# Side-chain swaps in a nanobody against an ABM domain-containing protein

The target was an ABM domain-containing protein from an Actinomycetes bacterium.

Target sequence: MSEPIVFISHHRVKPGKAEELKPLIAEIWSAMKTEKPRTLMNLAYVNEEGTEVAFMHAFADIEAMQLHWQGADERAQQAYEYIEPIRFEIYGAAGEQIVGGMRAEAAGGGATLTLWSEFVGGFLRLAPG

Starting nanobody, numbered sequentially rather than by an antibody scheme: QVQLQESGGGLVQAGGSLRLSCAASGGDSIIYRMAWFRQAPGKAREFAAGITWILGRTDYEDSVKGRFTISRDNAKNTMYLQMNSLKPEDTAVYYCAASDSTNPLRLRGLRGDDYWGKGTQVTVSS

The two are predicted to dock like this:
Amino acid sequence: MSEPIVFISHHRVKPGKAEELKPLIAEIWSAMKTEKPRTLMNLAYVNEEGTEVAFMHAFADIEAMQLHWQGADERAQQAYEYIEPIRFEIYGAAGEQIVGGMRAEAAGGGATLTLWSEFVGGFLRLAPG
Amino acid sequence: QVQLQESGGGLVQAGGSLRLSCAASGGDSIIYRMAWFRQAPGKAREFAAGITWILGRTDYEDSVKGRFTISRDNAKNTMYLQMNSLKPEDTAVYYCAASDSTNPLRLRGLRGDDYWGKGTQVTVSS
Repeated sequence: MSEPIVFISHHRVKPGKAEELKPLIAEIWSAMKTEKPRTLMNLAYVNEEGTEVAFMHAFADIEAMQLHWQGADERAQQAYEYIEPIRFEIYGAAGEQIVGGMRAEAAGGGATLTLWSEFVGGFLRLAPG
Repeated sequence: QVQLQESGGGLVQAGGSLRLSCAASGGDSIIYRMAWFRQAPGKAREFAAGITWILGRTDYEDSVKGRFTISRDNAKNTMYLQMNSLKPEDTAVYYCAASDSTNPLRLRGLRGDDYWGKGTQVTVSS
């Protein structure tokens, strides 16, 4: 089995936008549960101050990760009305296309990218055993 | 070498709509961003709209914002530009451009060593 891939992104919430952002994200994330059956984790959290949002995703492989972003340009356009990128983190071997693309996206948007490429150990558990 | 082929240009009356397509094919290069540039008669080629591959982040030249929508279909390696509420000043040759560079370049900063299509004419009549 391939090592899983985890993608975490952090965004600043634009001034005055937090209350509109939360229900928008909740609606989009709920729809993704059926639309993106190969996305193993799709979570969004707001920090204690309400000024940043974190998005967390997990995939079994690169193909699942790529499928997650099909159709994302319209959703991304809506979300970027409310947020600006700060930091991106890729855990695992996401491949040249995804890493290169994320590096270009981060640099173009004034954000950073951190790669956590060496798997040390762990597991994903879909149901209690 | 990546090859870019535009389509969807033509003649349209002011207030009308057109949808441009750009299909990418060939080559081993990985494309990280794509954009539409346009060149009006007697003017320099200028950025119109751009999109990134992974997140689908978009950027628009101010005069087209709200009227043009850029999108992509990664499965077909195709980018689209939906142009609504067209004006005579939108008359131009529209070029598809793509970059395989990971350098921190803005969507507006595609260069001559990036990949370019041959262009498609859009003419908006009064």

All structures and binding outcomes here were computed, and none was measured experimentally.

## Variant 1: p.Leu55Phe + p.Arg57Asn

The p.Leu55Phe + p.Arg57Asn swaps were predicted to reduce affinity relative to the starting design, which remained the incumbent. In the binder's CDR2 loop, Leu55 had rested against target Trp69, Phe88, Met102 and Glu105, while Arg57 lay against target Tyr80 and Pro85. The variant could not be placed reliably on the target, so the effects of the bulkier ring and the shorter, uncharged asparagine could not be separated.

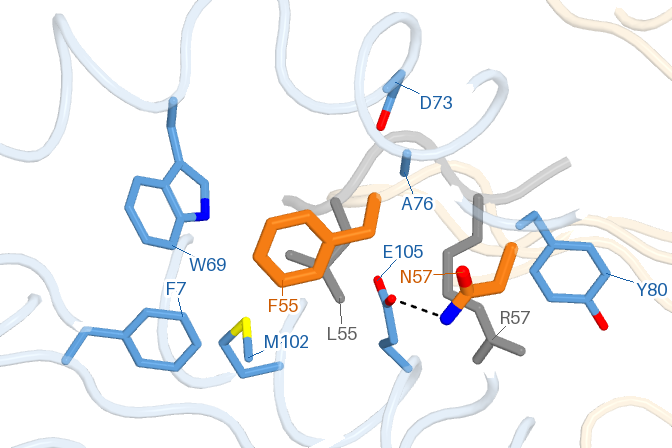
The p.Leu55Phe + p.Arg57Asn swaps, with old side chains in gray, new ones in orange and target residues, including Trp69, Tyr80 and Glu105, in blue. The close-ups each come from a single predicted structure, whose polar contacts are dashed; a bond that most other predictions lack is treated as absent in the text.

## Variant 2: p.Ile51Glu + p.Arg57Leu + p.Thr102Asn

The p.Ile51Glu + p.Arg57Leu + p.Thr102Asn form was predicted to perform worse than the incumbent and was dropped. Binder Ile51 in CDR2 had touched target Asp73, and Thr102 in CDR3 had touched target Gly100. A glutamate beside Asp73 might have caused charge repulsion, but with Arg57 also replaced and no dependable pose, that remained a guess.

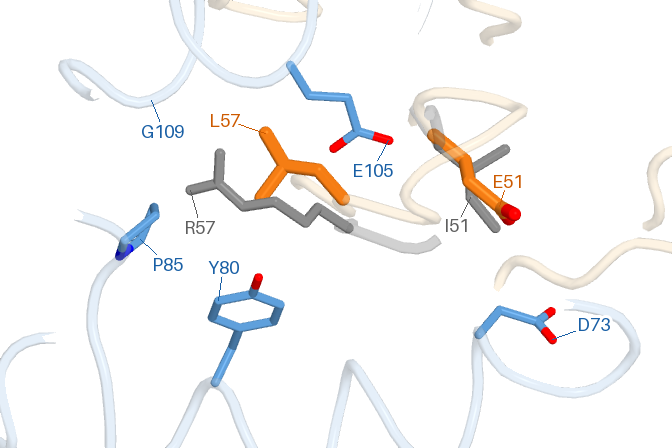
The p.Arg57Leu and p.Ile51Glu swaps, overlaid on the earlier design's pose, near target Asp73, Tyr80 and Pro85.

## Variant 3: p.Gly109Glu

Under p.Gly109Glu, interaction with the target was predicted to be disfavoured, and the incumbent stayed. This CDR3 glycine had made no lasting contact with the target, and the variant's placement was uncertain, so contacts did not explain the loss.

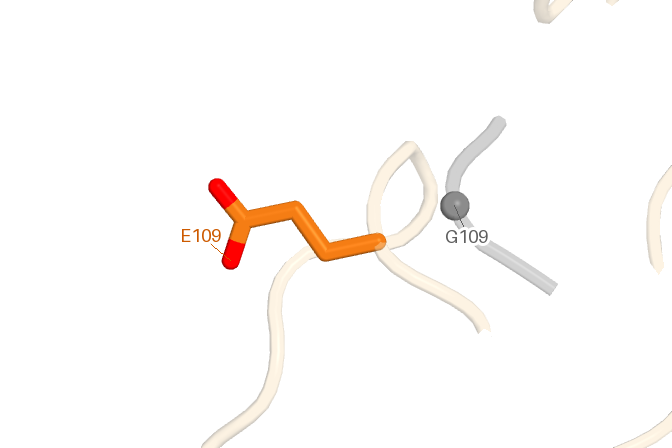
The binder's p.Gly109Glu swap, with no target residue near enough to draw.

## Variant 4: p.Ile54Leu + p.Gly109Glu

The p.Ile54Leu + p.Gly109Glu swaps enhanced predicted affinity, and both were carried forward. In CDR2, Ile54 had packed against target Trp69, Ile98, Gly101 and Met102. Leucine exchanged the Ile98 contact for one with target Glu105 and kept its backbone hydrogen bond to that residue. The pose shifted: binder Leu55 left target Trp69 and Phe88 for Ala72, and target Asp73 lost binder Ile51 but gained a salt bridge to framework Arg72.

Binder Glu109 made no lasting contact and had fared worse alone, which pointed to Leu54 as the useful change. Moving the side chain's branch point away from the backbone may have let the loop settle better against the target's helices.

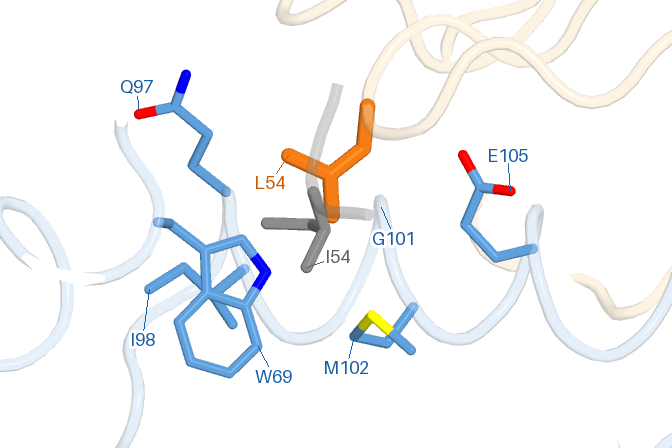
The p.Ile54Leu swap among target Trp69, Ile98, Gly101, Met102 and Glu105.

## Variant 5: p.Arg106Asp

The p.Arg106Asp form was predicted to perform on a par with the incumbent and was not kept. Arg106 in CDR3 had only grazed target Ala107, and aspartate found no stable partner. Tolerance of a charge reversal suggested that charge here mattered little in this design.

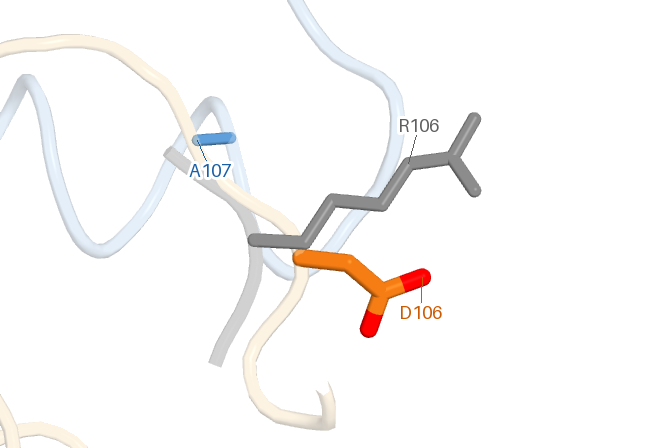
The p.Arg106Asp swap beside target Ala107.

## Variant 6: p.Tyr32Phe + p.Thr52Pro

Under p.Tyr32Phe + p.Thr52Pro, the modelled interaction was disfavoured, and the incumbent stood. Tyr32 in CDR1 had hydrogen-bonded to the backbone of target Glu96, and Thr52 in CDR2 to target Glu105. Both swaps removed a hydroxyl, and proline also restricts the backbone. Either could have hurt, but no trustworthy pose emerged to show how.

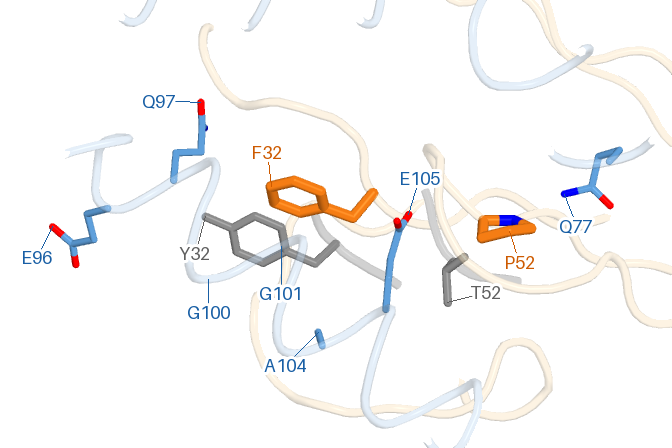
The p.Tyr32Phe + p.Thr52Pro swaps near target Glu96, Gly100, Gly101 and Glu105.

## Variant 7: p.Leu55Asn

The p.Leu55Asn swap greatly reduced predicted affinity and was discarded. Binder Leu55 had packed against target Ala72 and Glu105, whereas the variant had no well-defined placement. Asparagine is close to leucine in size but polar, so this site probably needed a hydrophobic side chain.

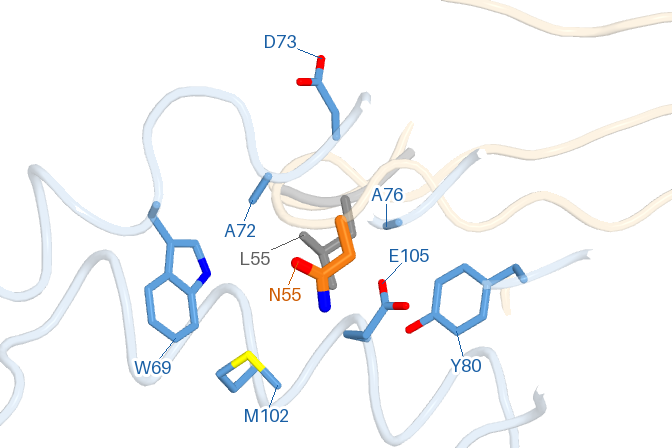
The p.Leu55Asn swap near target Trp69, Ala72, Met102 and Glu105.

## Variant 8: p.Arg57Ser

The p.Arg57Ser form was predicted to perform better than the incumbent and replaced it. Binder Arg57 had hydrogen-bonded to target Tyr80 and leaned on both Tyr80 and Pro85. Serine instead hydrogen-bonded to target Glu105, which CDR2 already held. A short hydroxyl side chain may have reinforced that network without the cost of immobilising a long, flexible arginine.

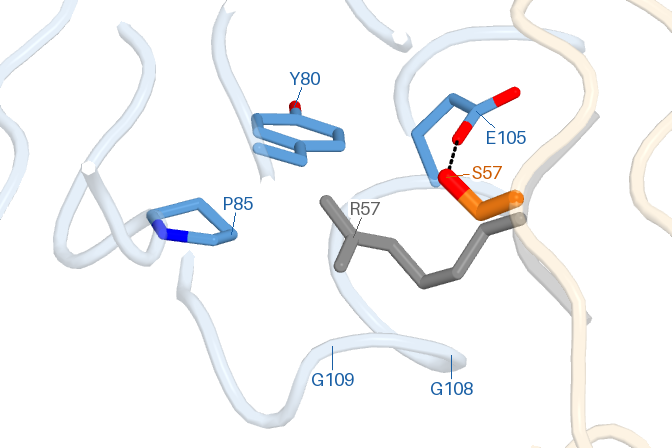
The p.Arg57Ser swap with target Tyr80, Pro85 and Glu105.

## Variant 9: p.Leu55Met + p.Leu105Phe

Under p.Leu55Met + p.Leu105Phe, interaction was predicted to be strongly disfavoured, and neither swap was retained. Binder Met55 kept target Ala72 and Glu105 but exchanged Met102 for Trp69. In CDR3, Phe105 merely brushed target Ala107, as leucine had. These modest differences did not account for so large a loss.

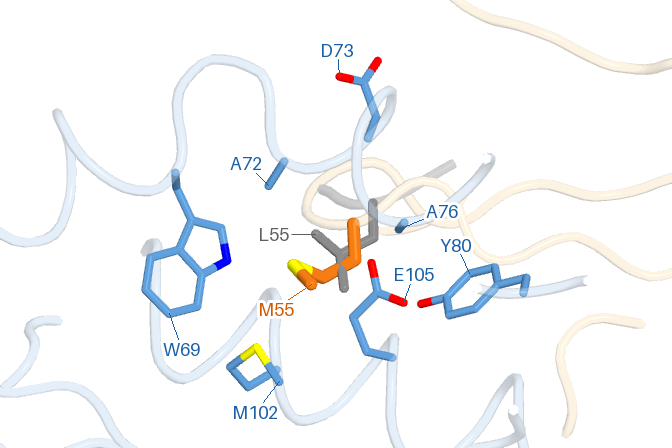
The p.Leu55Met swap among target Trp69, Ala72, Met102 and Glu105.

## Variant 10: p.Ile30Ser + p.Leu55Phe + p.Asn103Asp + p.Leu105Ile

Together, p.Ile30Ser + p.Leu55Phe + p.Asn103Asp + p.Leu105Ile enhanced predicted affinity and gave a new incumbent. Binder Phe55 kept leucine's partners and added target Ala76, Tyr80 and Phe88, a largely hydrophobic group well suited to an aromatic ring. Ser30 in CDR1 gave up isoleucine's contacts with target Glu96 and Gln97. In CDR3, Asp103 lightly touched target Ala104, and Ile105 skimmed target Ala107 and Gly108.

Elsewhere, binder Tyr32 moved from target Glu96 and Gly100 to Ala104, and binder Thr52 reached target Gly108. Binder Leu54 left target Gly101 but recovered a backbone hydrogen bond to Glu105. The ring's wider packing was a plausible source of the gain, although no swap was isolated. Phe55 had also appeared in the losing variant 1, with different neighbours.

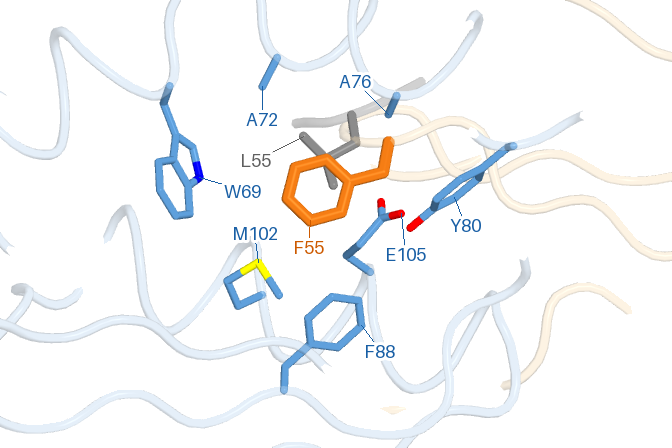
The p.Leu55Phe swap among target Ala72, Ala76, Tyr80, Phe88 and Met102.

## Variant 11: p.Ser30Ile + p.Trp53Met + p.Ile105Leu

The p.Ser30Ile + p.Trp53Met + p.Ile105Leu form was computed to outperform the incumbent and took its place. Two swaps restored starting residues: binder Ile30 again met target Gln97, and binder Leu105 now made a backbone-to-backbone hydrogen bond with target Gly108. Met53 in CDR2, like the tryptophan before it, only grazed target Asp73 and Glu105. The new contacts, near opposite ends of one target helix, may have steadied the binder, but credit could not be divided among the swaps.

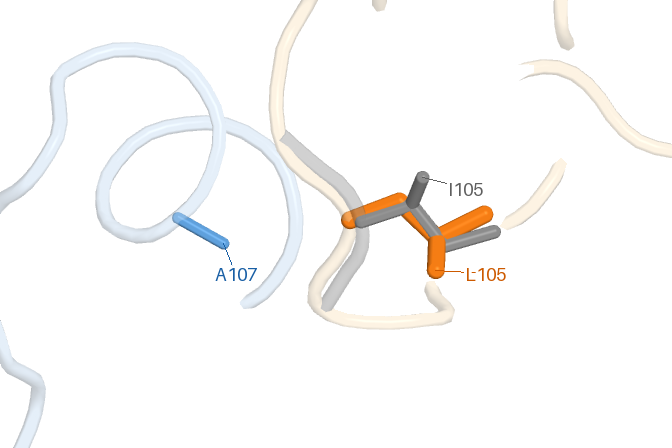
The p.Ile105Leu swap beside target Ala107.

## Variant 12: p.Met53Lys + p.Gly56Tyr

Under p.Met53Lys + p.Gly56Tyr, the computed interaction was heavily disfavoured, leaving the incumbent in place. Binder Lys53 stayed as marginal as methionine, despite the nearby target acids. Tyr56 pressed against target Asp73, Gln77 and Tyr80, where glycine had made little contact, but binder Phe55 lost target Ala72 and binder Ile30 lost target Gln97. The added bulk in CDR2 may have gained contacts by displacing more valuable ones.

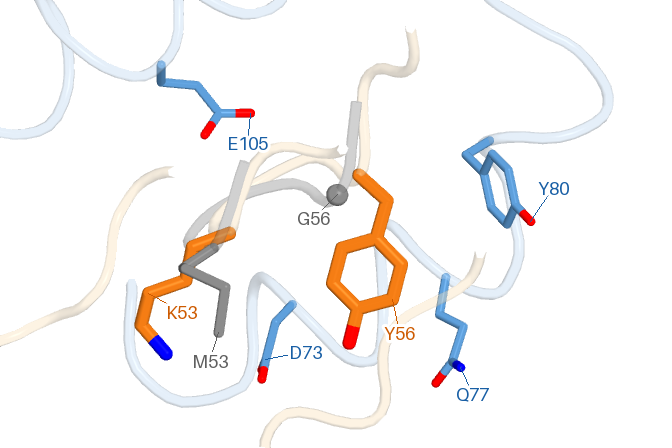
The p.Met53Lys + p.Gly56Tyr swaps near target Asp73, Gln77, Tyr80 and Glu105.

## Variant 13: p.Leu54Met + p.Gly56Asp + p.Ser57Pro + p.Leu105Thr

The p.Leu54Met + p.Gly56Asp + p.Ser57Pro + p.Leu105Thr swaps sharply reduced predicted affinity and were dropped. Binder Leu54 had engaged target Trp69 and Glu105, and binder Leu105 had bonded to target Gly108. Binder Gly56 and Ser57 had both been in light contact with target Tyr80 and Glu105. An acid near that glutamate, or a proline stiffening CDR2, could have been costly, but the pose was too uncertain to tell.

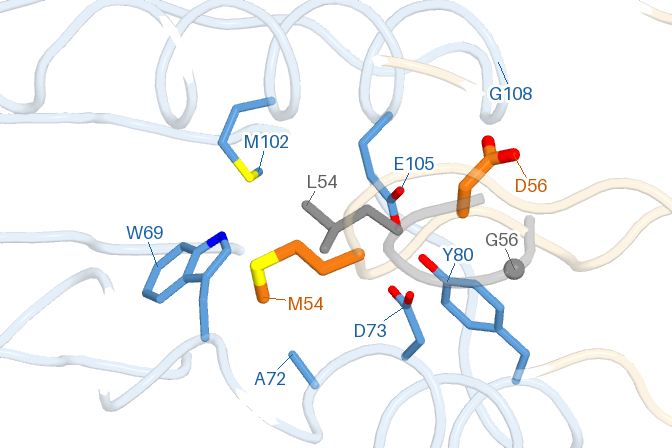
The p.Leu54Met and p.Gly56Asp swaps near target Trp69, Asp73, Tyr80 and Glu105.

## Variant 14: p.Arg106His

The p.Arg106His form was predicted to perform far worse than the incumbent and was rejected. Binder Arg106 had skimmed target Ala107 and Gly108, while histidine reached only Ala107. The larger changes lay elsewhere: binder Phe55 lost target Tyr80, binder Thr52 lost target Gly108, and binder Tyr32 returned from target Ala104 to Glu96 and Gly100.

Since aspartate had been neutral here in variant 5, a simple need for positive charge seemed unlikely. Histidine may instead have upset the seating of this later design.

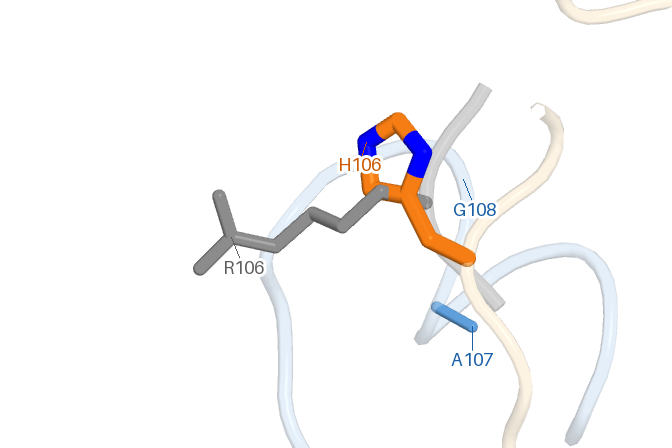
The p.Arg106His swap beside target Ala107 and Gly108.

## Variant 15: p.Tyr32Thr + p.Thr102Trp

Under p.Tyr32Thr + p.Thr102Trp, interaction was expected to be strongly disfavoured, and the incumbent held. Binder Tyr32 had covered target Gly101 and Ala104, with binder Thr102 against target Gly100. Such small residues leave a flat patch on a helix. Threonine may have been too short to replace the ring, or tryptophan too large to fit, though no reliable pose was available to check either idea.

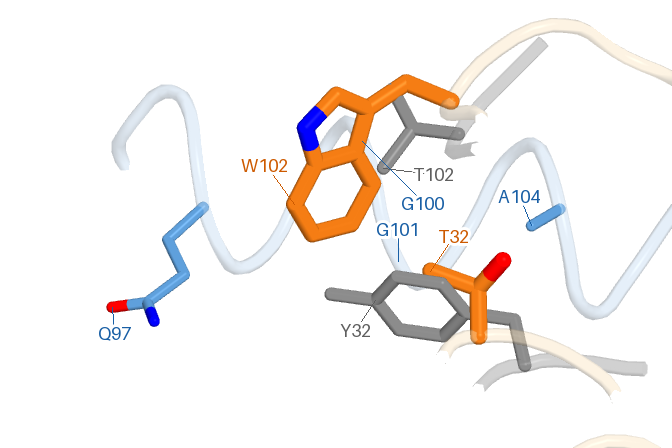
The p.Tyr32Thr + p.Thr102Trp swaps near target Gly100, Gly101 and Ala104.

## Variant 16: p.Ser57Asn

The p.Ser57Asn swap greatly lowered predicted affinity and was not adopted. By now binder Ser57 only brushed target Tyr80, Pro85, Glu105 and Gly109. Asparagine packed against Tyr80 and Gly109, and framework Arg72 gained a salt bridge to target Asp73, so the contacts did not explain the loss. The result did suggest that Asn57 had contributed to the outcome of variant 1.

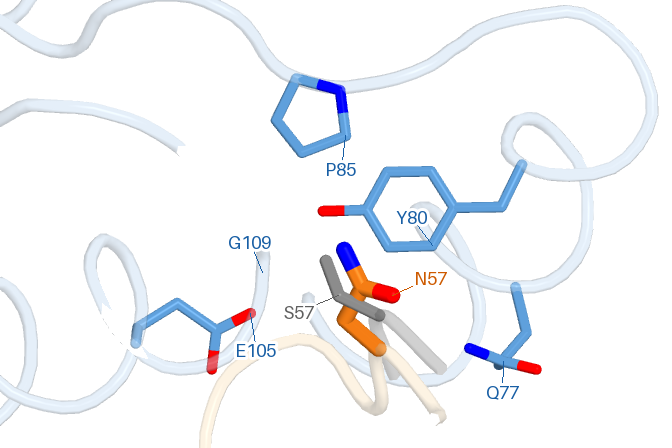
The p.Ser57Asn swap among target Tyr80, Pro85, Glu105 and Gly109.

## Variant 17: p.Leu107Gln

The p.Leu107Gln form was modelled as far worse than the incumbent and was set aside. Leu107 in CDR3 had rested on target Gly108, whereas glutamine held no contact. Binder Tyr32 slipped from target Ala104 to Gly100, and binder Thr52 lost target Gly108. Binder Leu54 gained target Gly101 and Met102 but lost its backbone bond to Glu105. The nonpolar leucine may therefore have helped keep all three loops aligned on the helix.

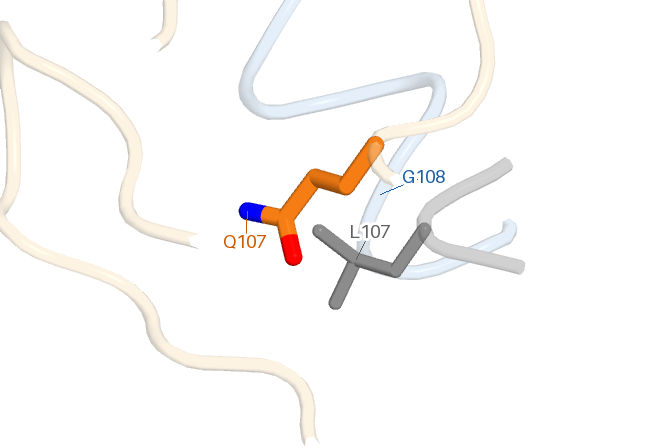
The p.Leu107Gln swap beside target Gly108.

## The final design

Variant 11 was the overall best, predicted to bind far better than the start, with a confidently modelled interface. Its net changes were p.Trp53Met + p.Ile54Leu + p.Leu55Phe + p.Arg57Ser + p.Asn103Asp + p.Gly109Glu.

Final sequence: QVQLQESGGGLVQAGGSLRLSCAASGGDSIIYRMAWFRQAPGKAREFAAGITMLFGSTDYEDSVKGRFTISRDNAKNTMYLQMNSLKPEDTAVYYCAASDSTDPLRLRELRGDDYWGKGTQVTVSS

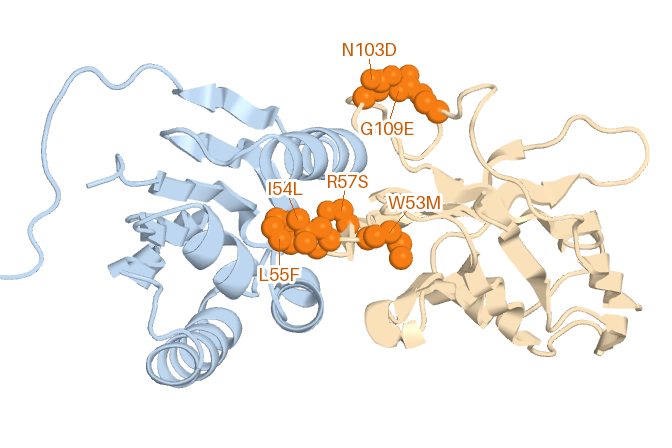
The final complex, with the target in pale blue, the binder in pale orange and side chains that differ from the start as orange spheres.

## What this target wants from a binder

The predictions favoured a CDR2 that held target Glu105 through hydrogen bonds from Thr52 and the backbones of residues 54 and 55. Around that polar centre they favoured hydrophobic packing, with binder Leu54 against target Trp69 and binder Phe55 among target Ala72, Ala76, Tyr80, Phe88 and Met102. The ring succeeded only alongside other swaps, in designs with small Gly56 and Ser57 next to it.

The favoured binder also spanned the helix bearing target Glu105: Ile30 met target Gln97, Tyr32 and Thr102 covered the flat glycine and alanine patch, and Leu107 and the backbone of Leu105 held target Gly108. Framework Asn74 added a hydrogen bond to target Asp73.

Single swaps argued against polar amides at binder positions 55, 57 and 107, and against histidine at 106. Combined swaps cautioned, less firmly, against proline in CDR2, bulk or charge at 56, and replacing Tyr32. Extra contacts alone did not ensure better predicted binding, and even a swap at the edge of the interface could disturb its centre.